User: The target is a histidine kinase from Alphaproteobacteria, possibly just one domain, and the binder is a 90-residue miniprotein.

Target: MIIMDILNANQSDPVLATGDTRIERLLSIMMSEGIGSVVIKDMENPAYGIVTERSVISAMAKFGPGIFTQTARSLMTSPAPTCRPDDSIRQAMQSMTQLRTRHLLVTSGTDLHGLVSIGDLVKFRIRDTELENSVLRDIAGARMLSSGSHI

Starting binder: DFDFDFDDDDDDDERARLLRAIIDKYQQNMRAPLATNPRLAEEFEELKREAERSIRNRDNNGSRLLRLLKKFYRNYVRFQREQREAERRR

This is the structural model for those sequences.
């Protein structure tokens, strides 16, 4: 299973905001959409940014009450951490661990395909493991090879 | 198994440090609004309790914390507007 399969299964586009978006608006977006991150597109910056719950927490610690006058540009991680659409779940999980991030933008070149969270990867890793176990049970009688990863 | 970010003790410790710093900084910098606005004070206490709960339980889902922060922010902005309006009326 590759990252693009997760994006297709989720059937939702990432939520975008501009670098000028104020923190109160970002919080409203995250709450109303039920999401842990917002992709930031700043027209004068070729790289996408990301604001996550950790971004807000870190900014709260840095700015104190001054966070209420800040915008997405000052809160975001830019460039946002990325993976490719053809990456495996394992590759994306390794990237999240190495980069200490719970979200990855899915890009190919400058094209944004979506965003995946650690929750998405865990969910589909469990599904992928259950499918692999089903195939392994069938192999016990039919000598079929798994199409995914081996343990 | 799934022992990546869910079990990262260093990440949990950093989050706890940040949350404690937030509570201290907000309480110090907002002392006057909190002393004069009982609703704002109550909402800050809710925010503080959620921060402490999330640290104690190693709960990395910040959705409730951000919800409480947004609620606190809305009332803080309203409080500031009311103070500016009172100043203009003289």
């Amino acid at each position: 299973m590759i990252i693009m399969d997760i994006l297709n299964a989720n059937q939702s586009d990432p939520v975008l905001a501009t670098g000028d978006t104020r923190i109160e608006r970002l919080l409203s977006i995250m709450m109303s959409e039920g999401i842990g991150s917002v992709v930031i597109k700043d027209m004068e910056n070729p790289a996408y940014g990301i604001v996550t719950e950790r971004s807000v927490i870190s900014a709260m610690a840095k700015f104190g009450p001054g966070i209420f006058t800040q915008t997405a540009r000052s809160l975001m991680t830019s460039p946002a951490p990325t993976c490719r659409p053809d990456d495996s779940i394992r590759q994306a999980m390794q990237s999240m661990t190495q980069l200490r991030t719970r979200h990855l933008l899915v890009t190919s070149g400058t094209d944004l395909h979506g965003l995946v969270s650690i929750g998405d990867l865990v969910k589909f890793r469990i599904r992928d493991t259950e499918l692999e176990n089903s195939v392994l049970r069938d192999i016990a009688g039919a000598r079929m090879l798994s199409s995914g990863s081996h343990i | 198994d799934f022992d990546f970010d869910f079990d990262d003790d260093d990440d949990d410790d950093e989050r706890a440090r940040l949350l404690r710093a937030i509570i201290d900084k907000y309480q110090q910098n907002m002392r006057a609004p909190l002393a004069t606005n009982p609703r704002l004070a109550e909402e800050f206490e809710e925010l503080k309790r959620e921060a402490e709960r999330s640290i104690r339980n190693r709960d990395n889902n910040g959705s409730r914390l951000l919800r409480l922060l947004k609620k606190f922010y809305r009332n803080y902005v309203r409080f500031q507007r009311e103070q500016r309006e009172a100043e203009r009326r003289r």

How does the binder sit?

Expert: Binder helices 1 and 3 cover a largely nonpolar patch. From helix 1, L18, L19, I22 and Y26 lie along the target's I57, M60, A61 and P65. From helix 3, L66, L69, K70 and Y73 cover the target's L27, M31 and F68. Binder D11 forms salt bridges with target R54 and R102. Every structure and binding effect here, however believable, is computed rather than measured.

User: What do the binder mutations I22V and K70L do?

Expert: This mutant is strongly favored by the calculation and becomes the incumbent. V22 keeps the target's M60 and A61 but lets go of I57. L70 retains lysine's contacts with target L27, S28 and M31 and adds E24. Leucine plausibly suits this greasy spot because it has no charge to bury, though the credit belongs to the pair.

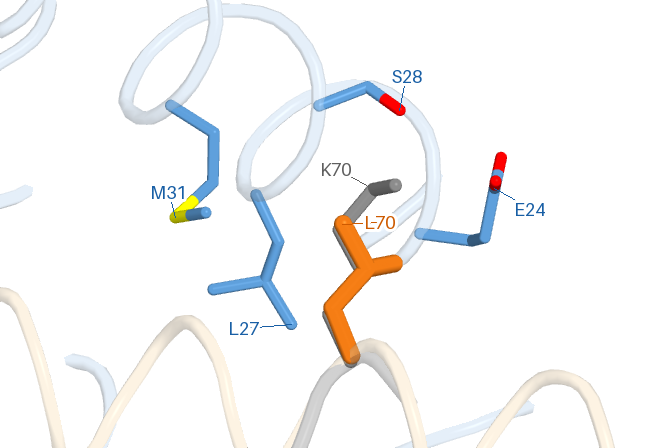
K70L beside target E24, L27, S28 and M31, with the old side chain gray, the new one orange and target residues blue. In every panel, a dashed line is a polar contact in that particular model; the text counts only contacts that most of the models share.

User: Building on that, what about Y26E with L70Y?

Expert: It comes out far behind in the prediction. Binder Y26 lies against target M60, G64 and P65 and hydrogen-bonds to the G64 backbone, whereas glutamate only grazes them. Y70 trades target S28 and M31 for M60, F68 and a bond to the E24 backbone, and the binder shifts. Lost aromatic cover and extra bulk could both contribute.

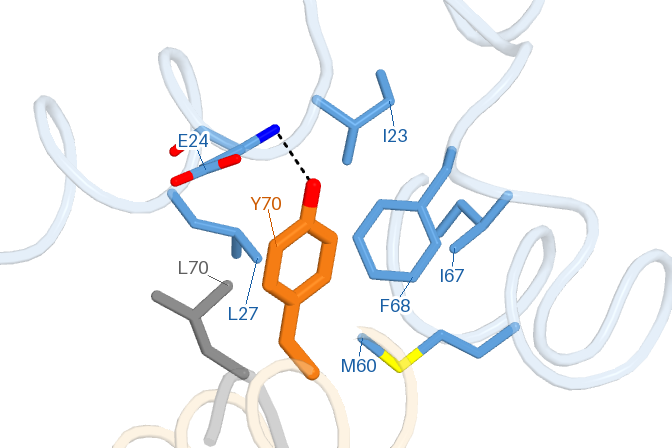
L70Y near target E24, L27, M60 and F68, with the old binder overlaid on the new pose.

User: And L18N with V22S?

Expert: The pair is predicted to be very harmful. N18 gives up leucine's hold on target I57 and S58, and binder D11 loses its bridge to target R54. S22 gains hydrogen bonds to the backbone of target M60 and A61, but these apparently cannot replace the nonpolar packing.

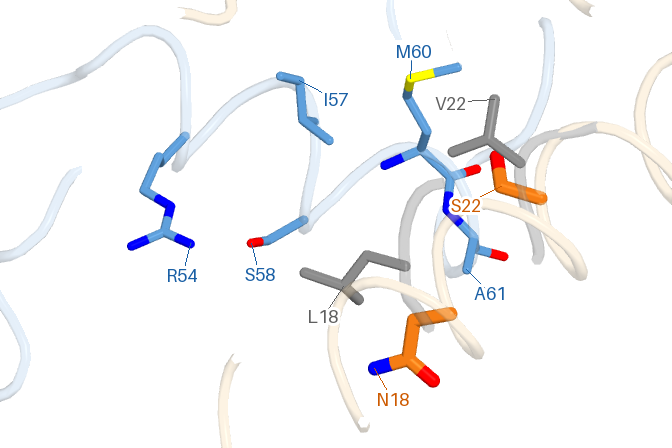
V22S and L18N near target I57, S58, M60 and A61.

User: How do A21S and Y73F fare?

Expert: They are predicted to be harmless, with no real gain, so the incumbent stays. Residue 21 only brushes target A61 either way. F73 meets target E24 and F68 as tyrosine does, suggesting that the hydroxyl is dispensable.

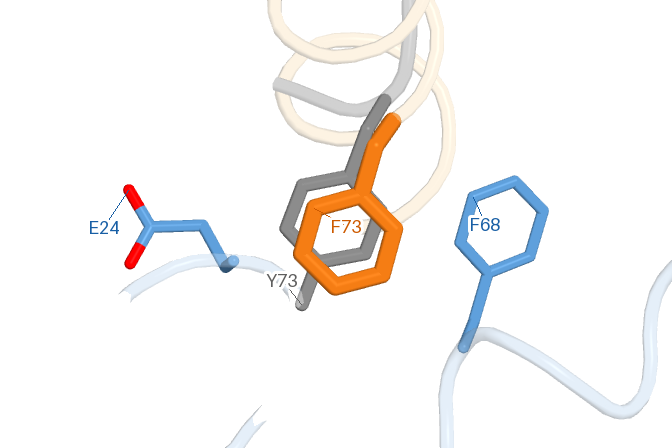
Y73F beside target E24 and F68.

User: What about D11E and K25H?

Expert: The mutant is disfavored by the calculation. The longer E11 still pairs with target R54 but touches R102 without a salt bridge. H25 stays against target G64 yet loses lysine's hydrogen bonds to the A61 and K62 backbone, perhaps for lack of reach.

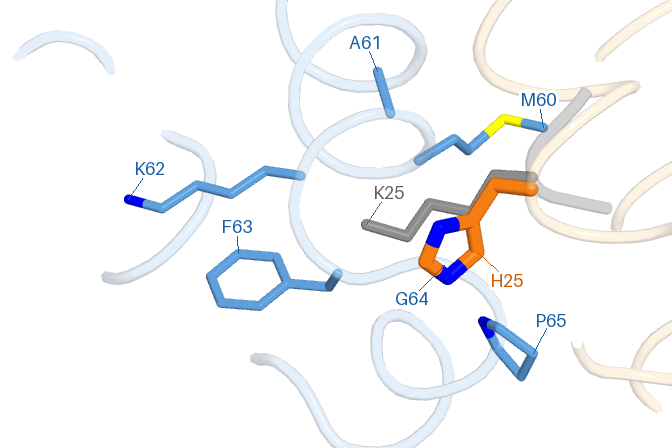
K25H beside target A61, K62 and G64.

User: And D7N with R15K?

Expert: That comes out behind in the prediction. Residue 7 loses a faint contact with target T97. R15 rests against target R54 despite their like charges, while lysine hardly reaches it, and binder K25 loses its bond to target A61. Arginine's flat end may offer packing that offsets the repulsion.

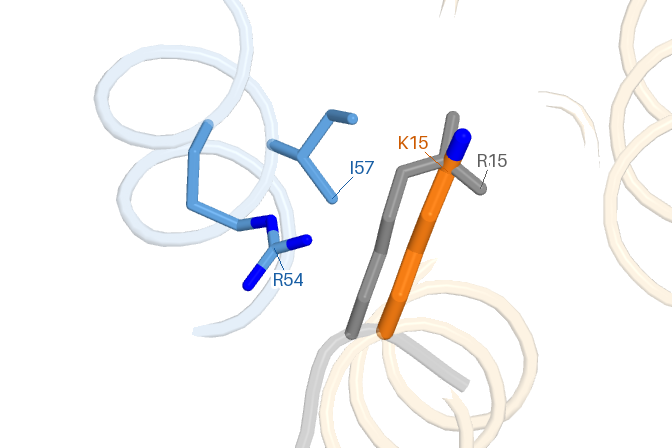
R15K near target R54 and I57.

User: What if D7N is paired with E14P?

Expert: This is predicted to be harmful. Neither position has much target contact before or after, but binder D8 loses its salt bridge to target R102, and D11 loses those to R54 and R102. Proline may distort helix 1 nearby, although D7N could also be responsible.

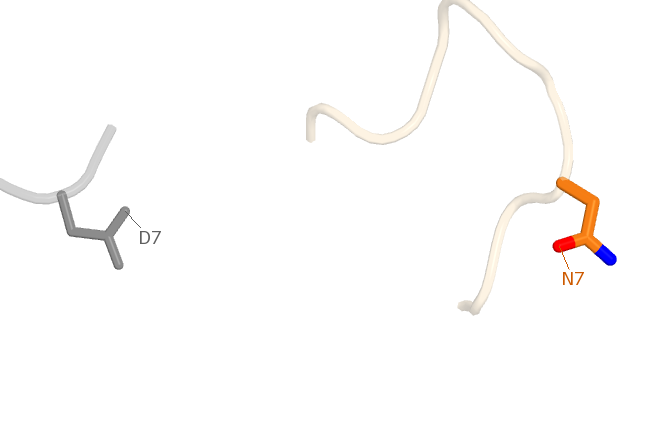
D7N, with the old binder overlaid on the new pose and no target residue near enough to draw.

User: And E14P with L70S?

Expert: The calculation strongly disfavors it and finds no reliable placement for the binder. Serine is probably too small and polar to replace leucine against target L27 and M31. E14P does less damage alongside D7N, which hints that L70S matters here.

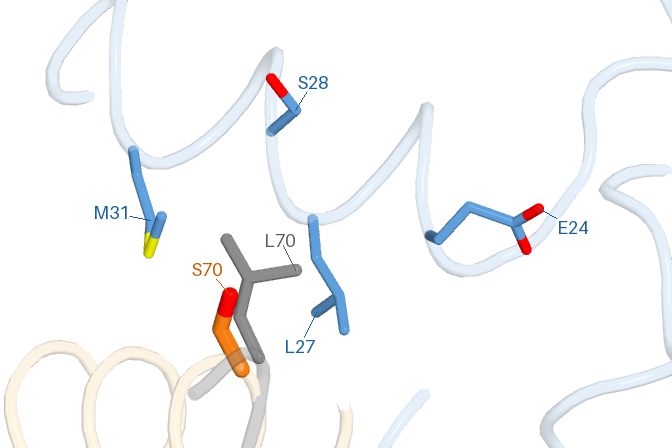
L70S with target E24, L27, S28 and M31.

User: What happens with L19V and Y73F?

Expert: The mutant comes out far behind in the prediction, with no trustworthy binding mode. Since Y73F is tolerated alongside A21S, suspicion falls on L19V. Leucine touches target I57, and the shorter, beta-branched valine may fill that space poorly or weaken the helix.

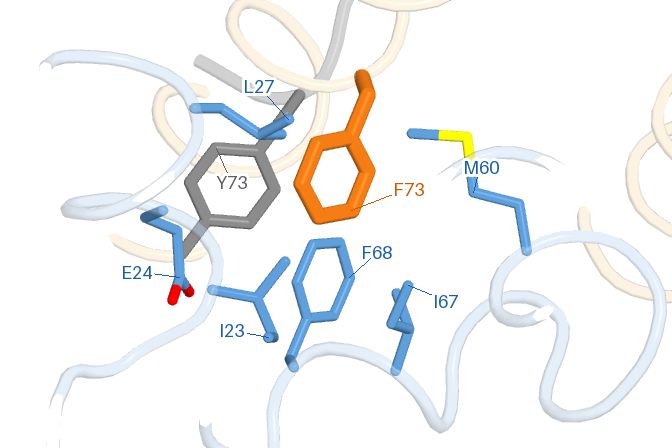
Y73F with target E24, L27, M60 and F68.

User: How about L18I and L66T?

Expert: These are disfavored by the calculation. I18 keeps target I57 but loses S58. T66 hydrogen-bonds to target E53 and touches M31, but gives up leucine's contacts with target M30 and V56. The binder shifts, and its K25 and Y26 lose bonds to the target backbone. Leucine's shape may fit better at either site.

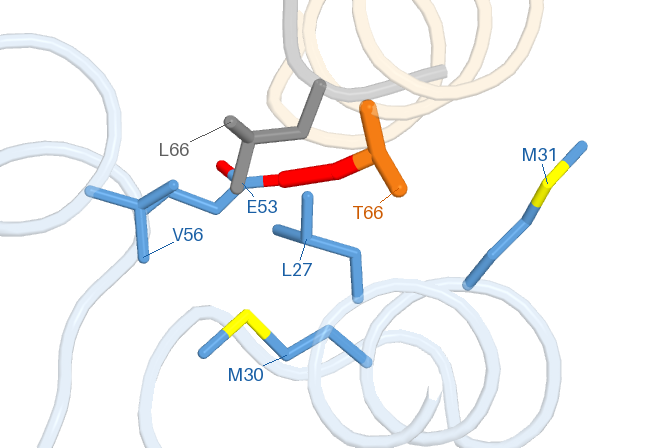
L66T among target L27, M30, M31, E53 and V56.

User: And A21D with Y73L?

Expert: The prediction puts it about level with the incumbent, which is kept. D21, like alanine, only skims target A61. L73 leaves target E24, keeps F68 and adds M60, G64 and P65, while binder K25 loses some contacts. Position 73 seems to accept a sizable nonpolar group without needing a ring.

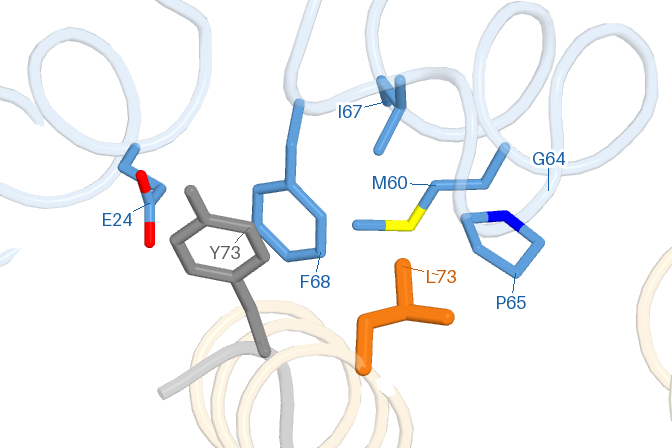
Y73L near target E24, M60, P65 and F68.

User: What do D1S and K25R do?

Expert: They are predicted to be harmless but no improvement, so neither is carried forward. Residue 1 has no lasting target contact in either form. R25 reproduces lysine's bonds to the backbone of target A61 and K62. These residues lie at a helix end, where exposed carbonyls generally welcome a long, positive donor.

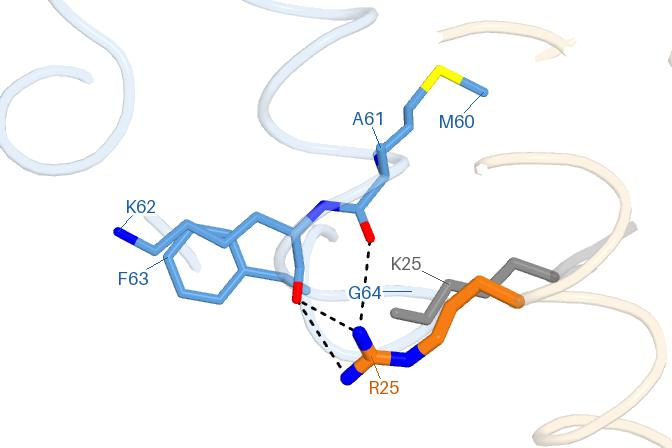
K25R beside target A61, K62 and G64.

User: What about A21V and L69K?

Expert: The mutant is heavily disfavored by the calculation. The binder docks differently, V21 has no steady target contact, and K69 keeps only M60 from leucine's pocket of target L27, M60 and F68. Position 21 tolerates other changes, so a charge in that oily pocket is the likelier cause.

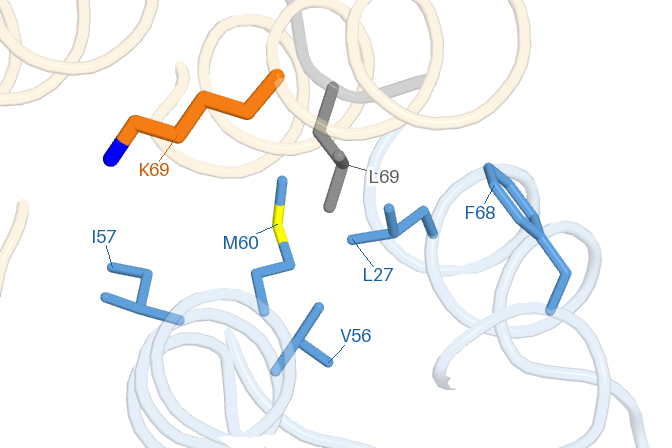
L69K near target L27, M60 and F68.

User: And V22I with K25F?

Expert: This is predicted to be very harmful, and no dependable complex emerges. Phenylalanine's ring cannot donate lysine's hydrogen bonds to target A61 and K62. The starting design docks with I22, which points toward K25F, though isoleucine's extra bulk against target M60 and A61 may contribute.

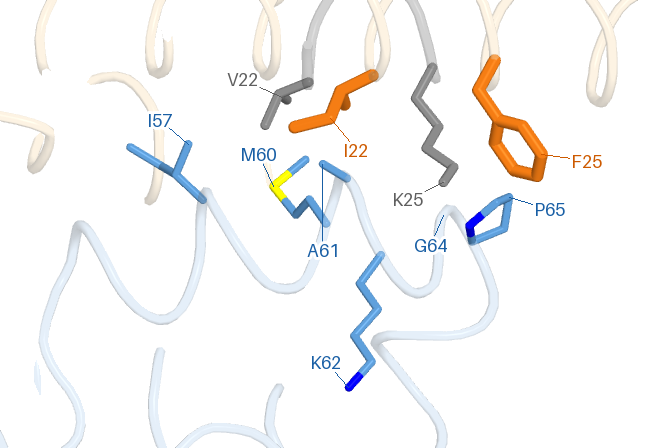
K25F and V22I with target M60, A61, K62 and G64.

User: How do L69A and R74Y fare?

Expert: They come out behind in the prediction. A69 still touches target L27 and M60 but no longer reaches F68. Y74 forfeits arginine's salt bridge to target E24 and hydrogen bond to S28, with nothing steady in their place. Either loss could explain the decline.

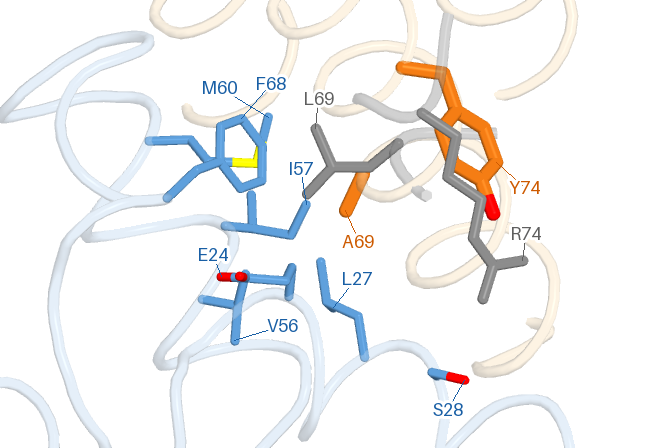
L69A and R74Y near target E24, L27, S28, M60 and F68.

User: What about Y26W with N29Q?

Expert: The mutant is favored by the calculation and becomes the incumbent. W26 keeps tyrosine's contacts with target M60, G64 and P65, extends to I67 and F68, and hydrogen-bonds to the backbone of M60 instead of G64. Q29 rests on target P65 as asparagine does. The broader ring is a plausible source of the gain, though it is not tested alone.

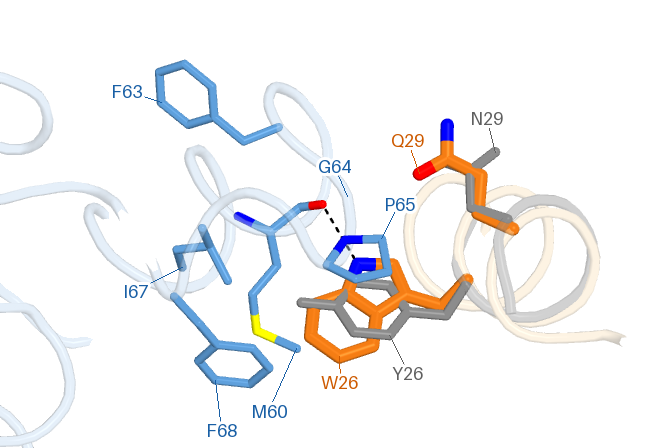
Y26W and N29Q beside target M60, G64, P65, I67 and F68.

User: And F2D with L18E?

Expert: It falls far behind the new incumbent in the prediction. D2 swaps a contact with target V122 for a salt bridge to R90, and binder F6 loses target M96. E18 hydrogen-bonds to target S58 but abandons I57. As with N18, a polar group seems a poor substitute for leucine, although F2D may share the blame.

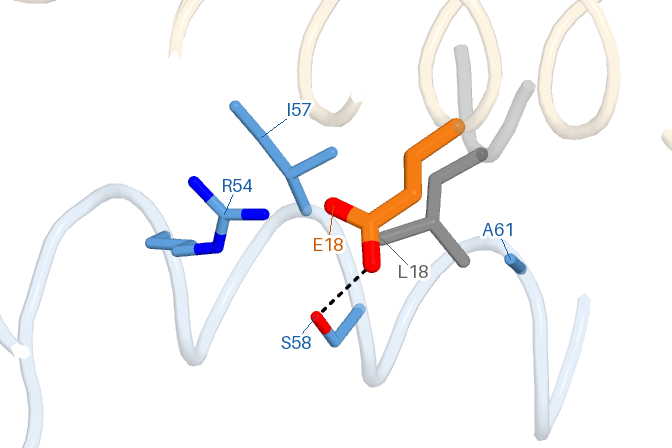
L18E near target R54, I57, S58 and A61.

User: Which design is best overall, and what does this target want?

Expert: The best carries I22V, K70L, Y26W and N29Q. It comes out far ahead of the start in the prediction, with a confidently modelled interface.

Final binder: DFDFDFDDDDDDDERARLLRAVIDKWQQQMRAPLATNPRLAEEFEELKREAERSIRNRDNNGSRLLRLLLKFYRNYVRFQREQREAERRR

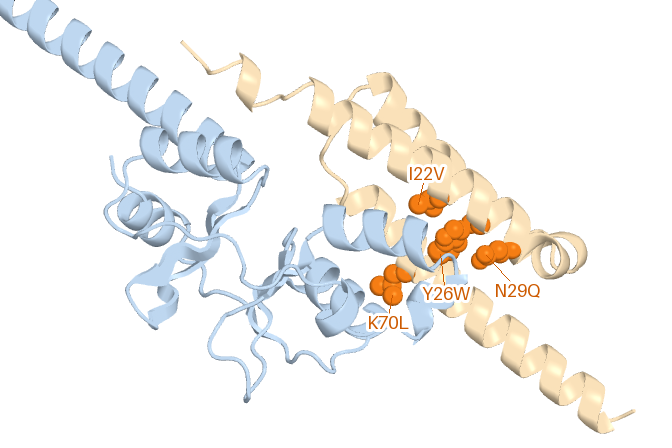
The final complex, with the target pale blue, the binder pale orange and side chains changed from the start as orange spheres.

Expert: The mutations come in pairs, so single-position preferences are inferences. The predictions favor a nonpolar core: binder leucines 18 and 19 on target I57, valine 22 on M60 and A61, and tryptophan 26 across the stretch from M60 to F68. On helix 3 they favor leucines 66, 69 and 70 around target L27, with tyrosine, phenylalanine or leucine at 73 against F68.

At the rim, they favor lysine or arginine at binder position 25 for the target's A61 and K62 backbone, aspartate 11 for R54 and R102, arginine 15 against R54, and arginine 74 for E24 and S28. Binder positions 1 and 21 appear permissive. The predictions argue against polar or charged groups in the core, shortened core leucines, rings at 25 and proline at 14, even when a mutant gains a hydrogen bond or salt bridge along the way.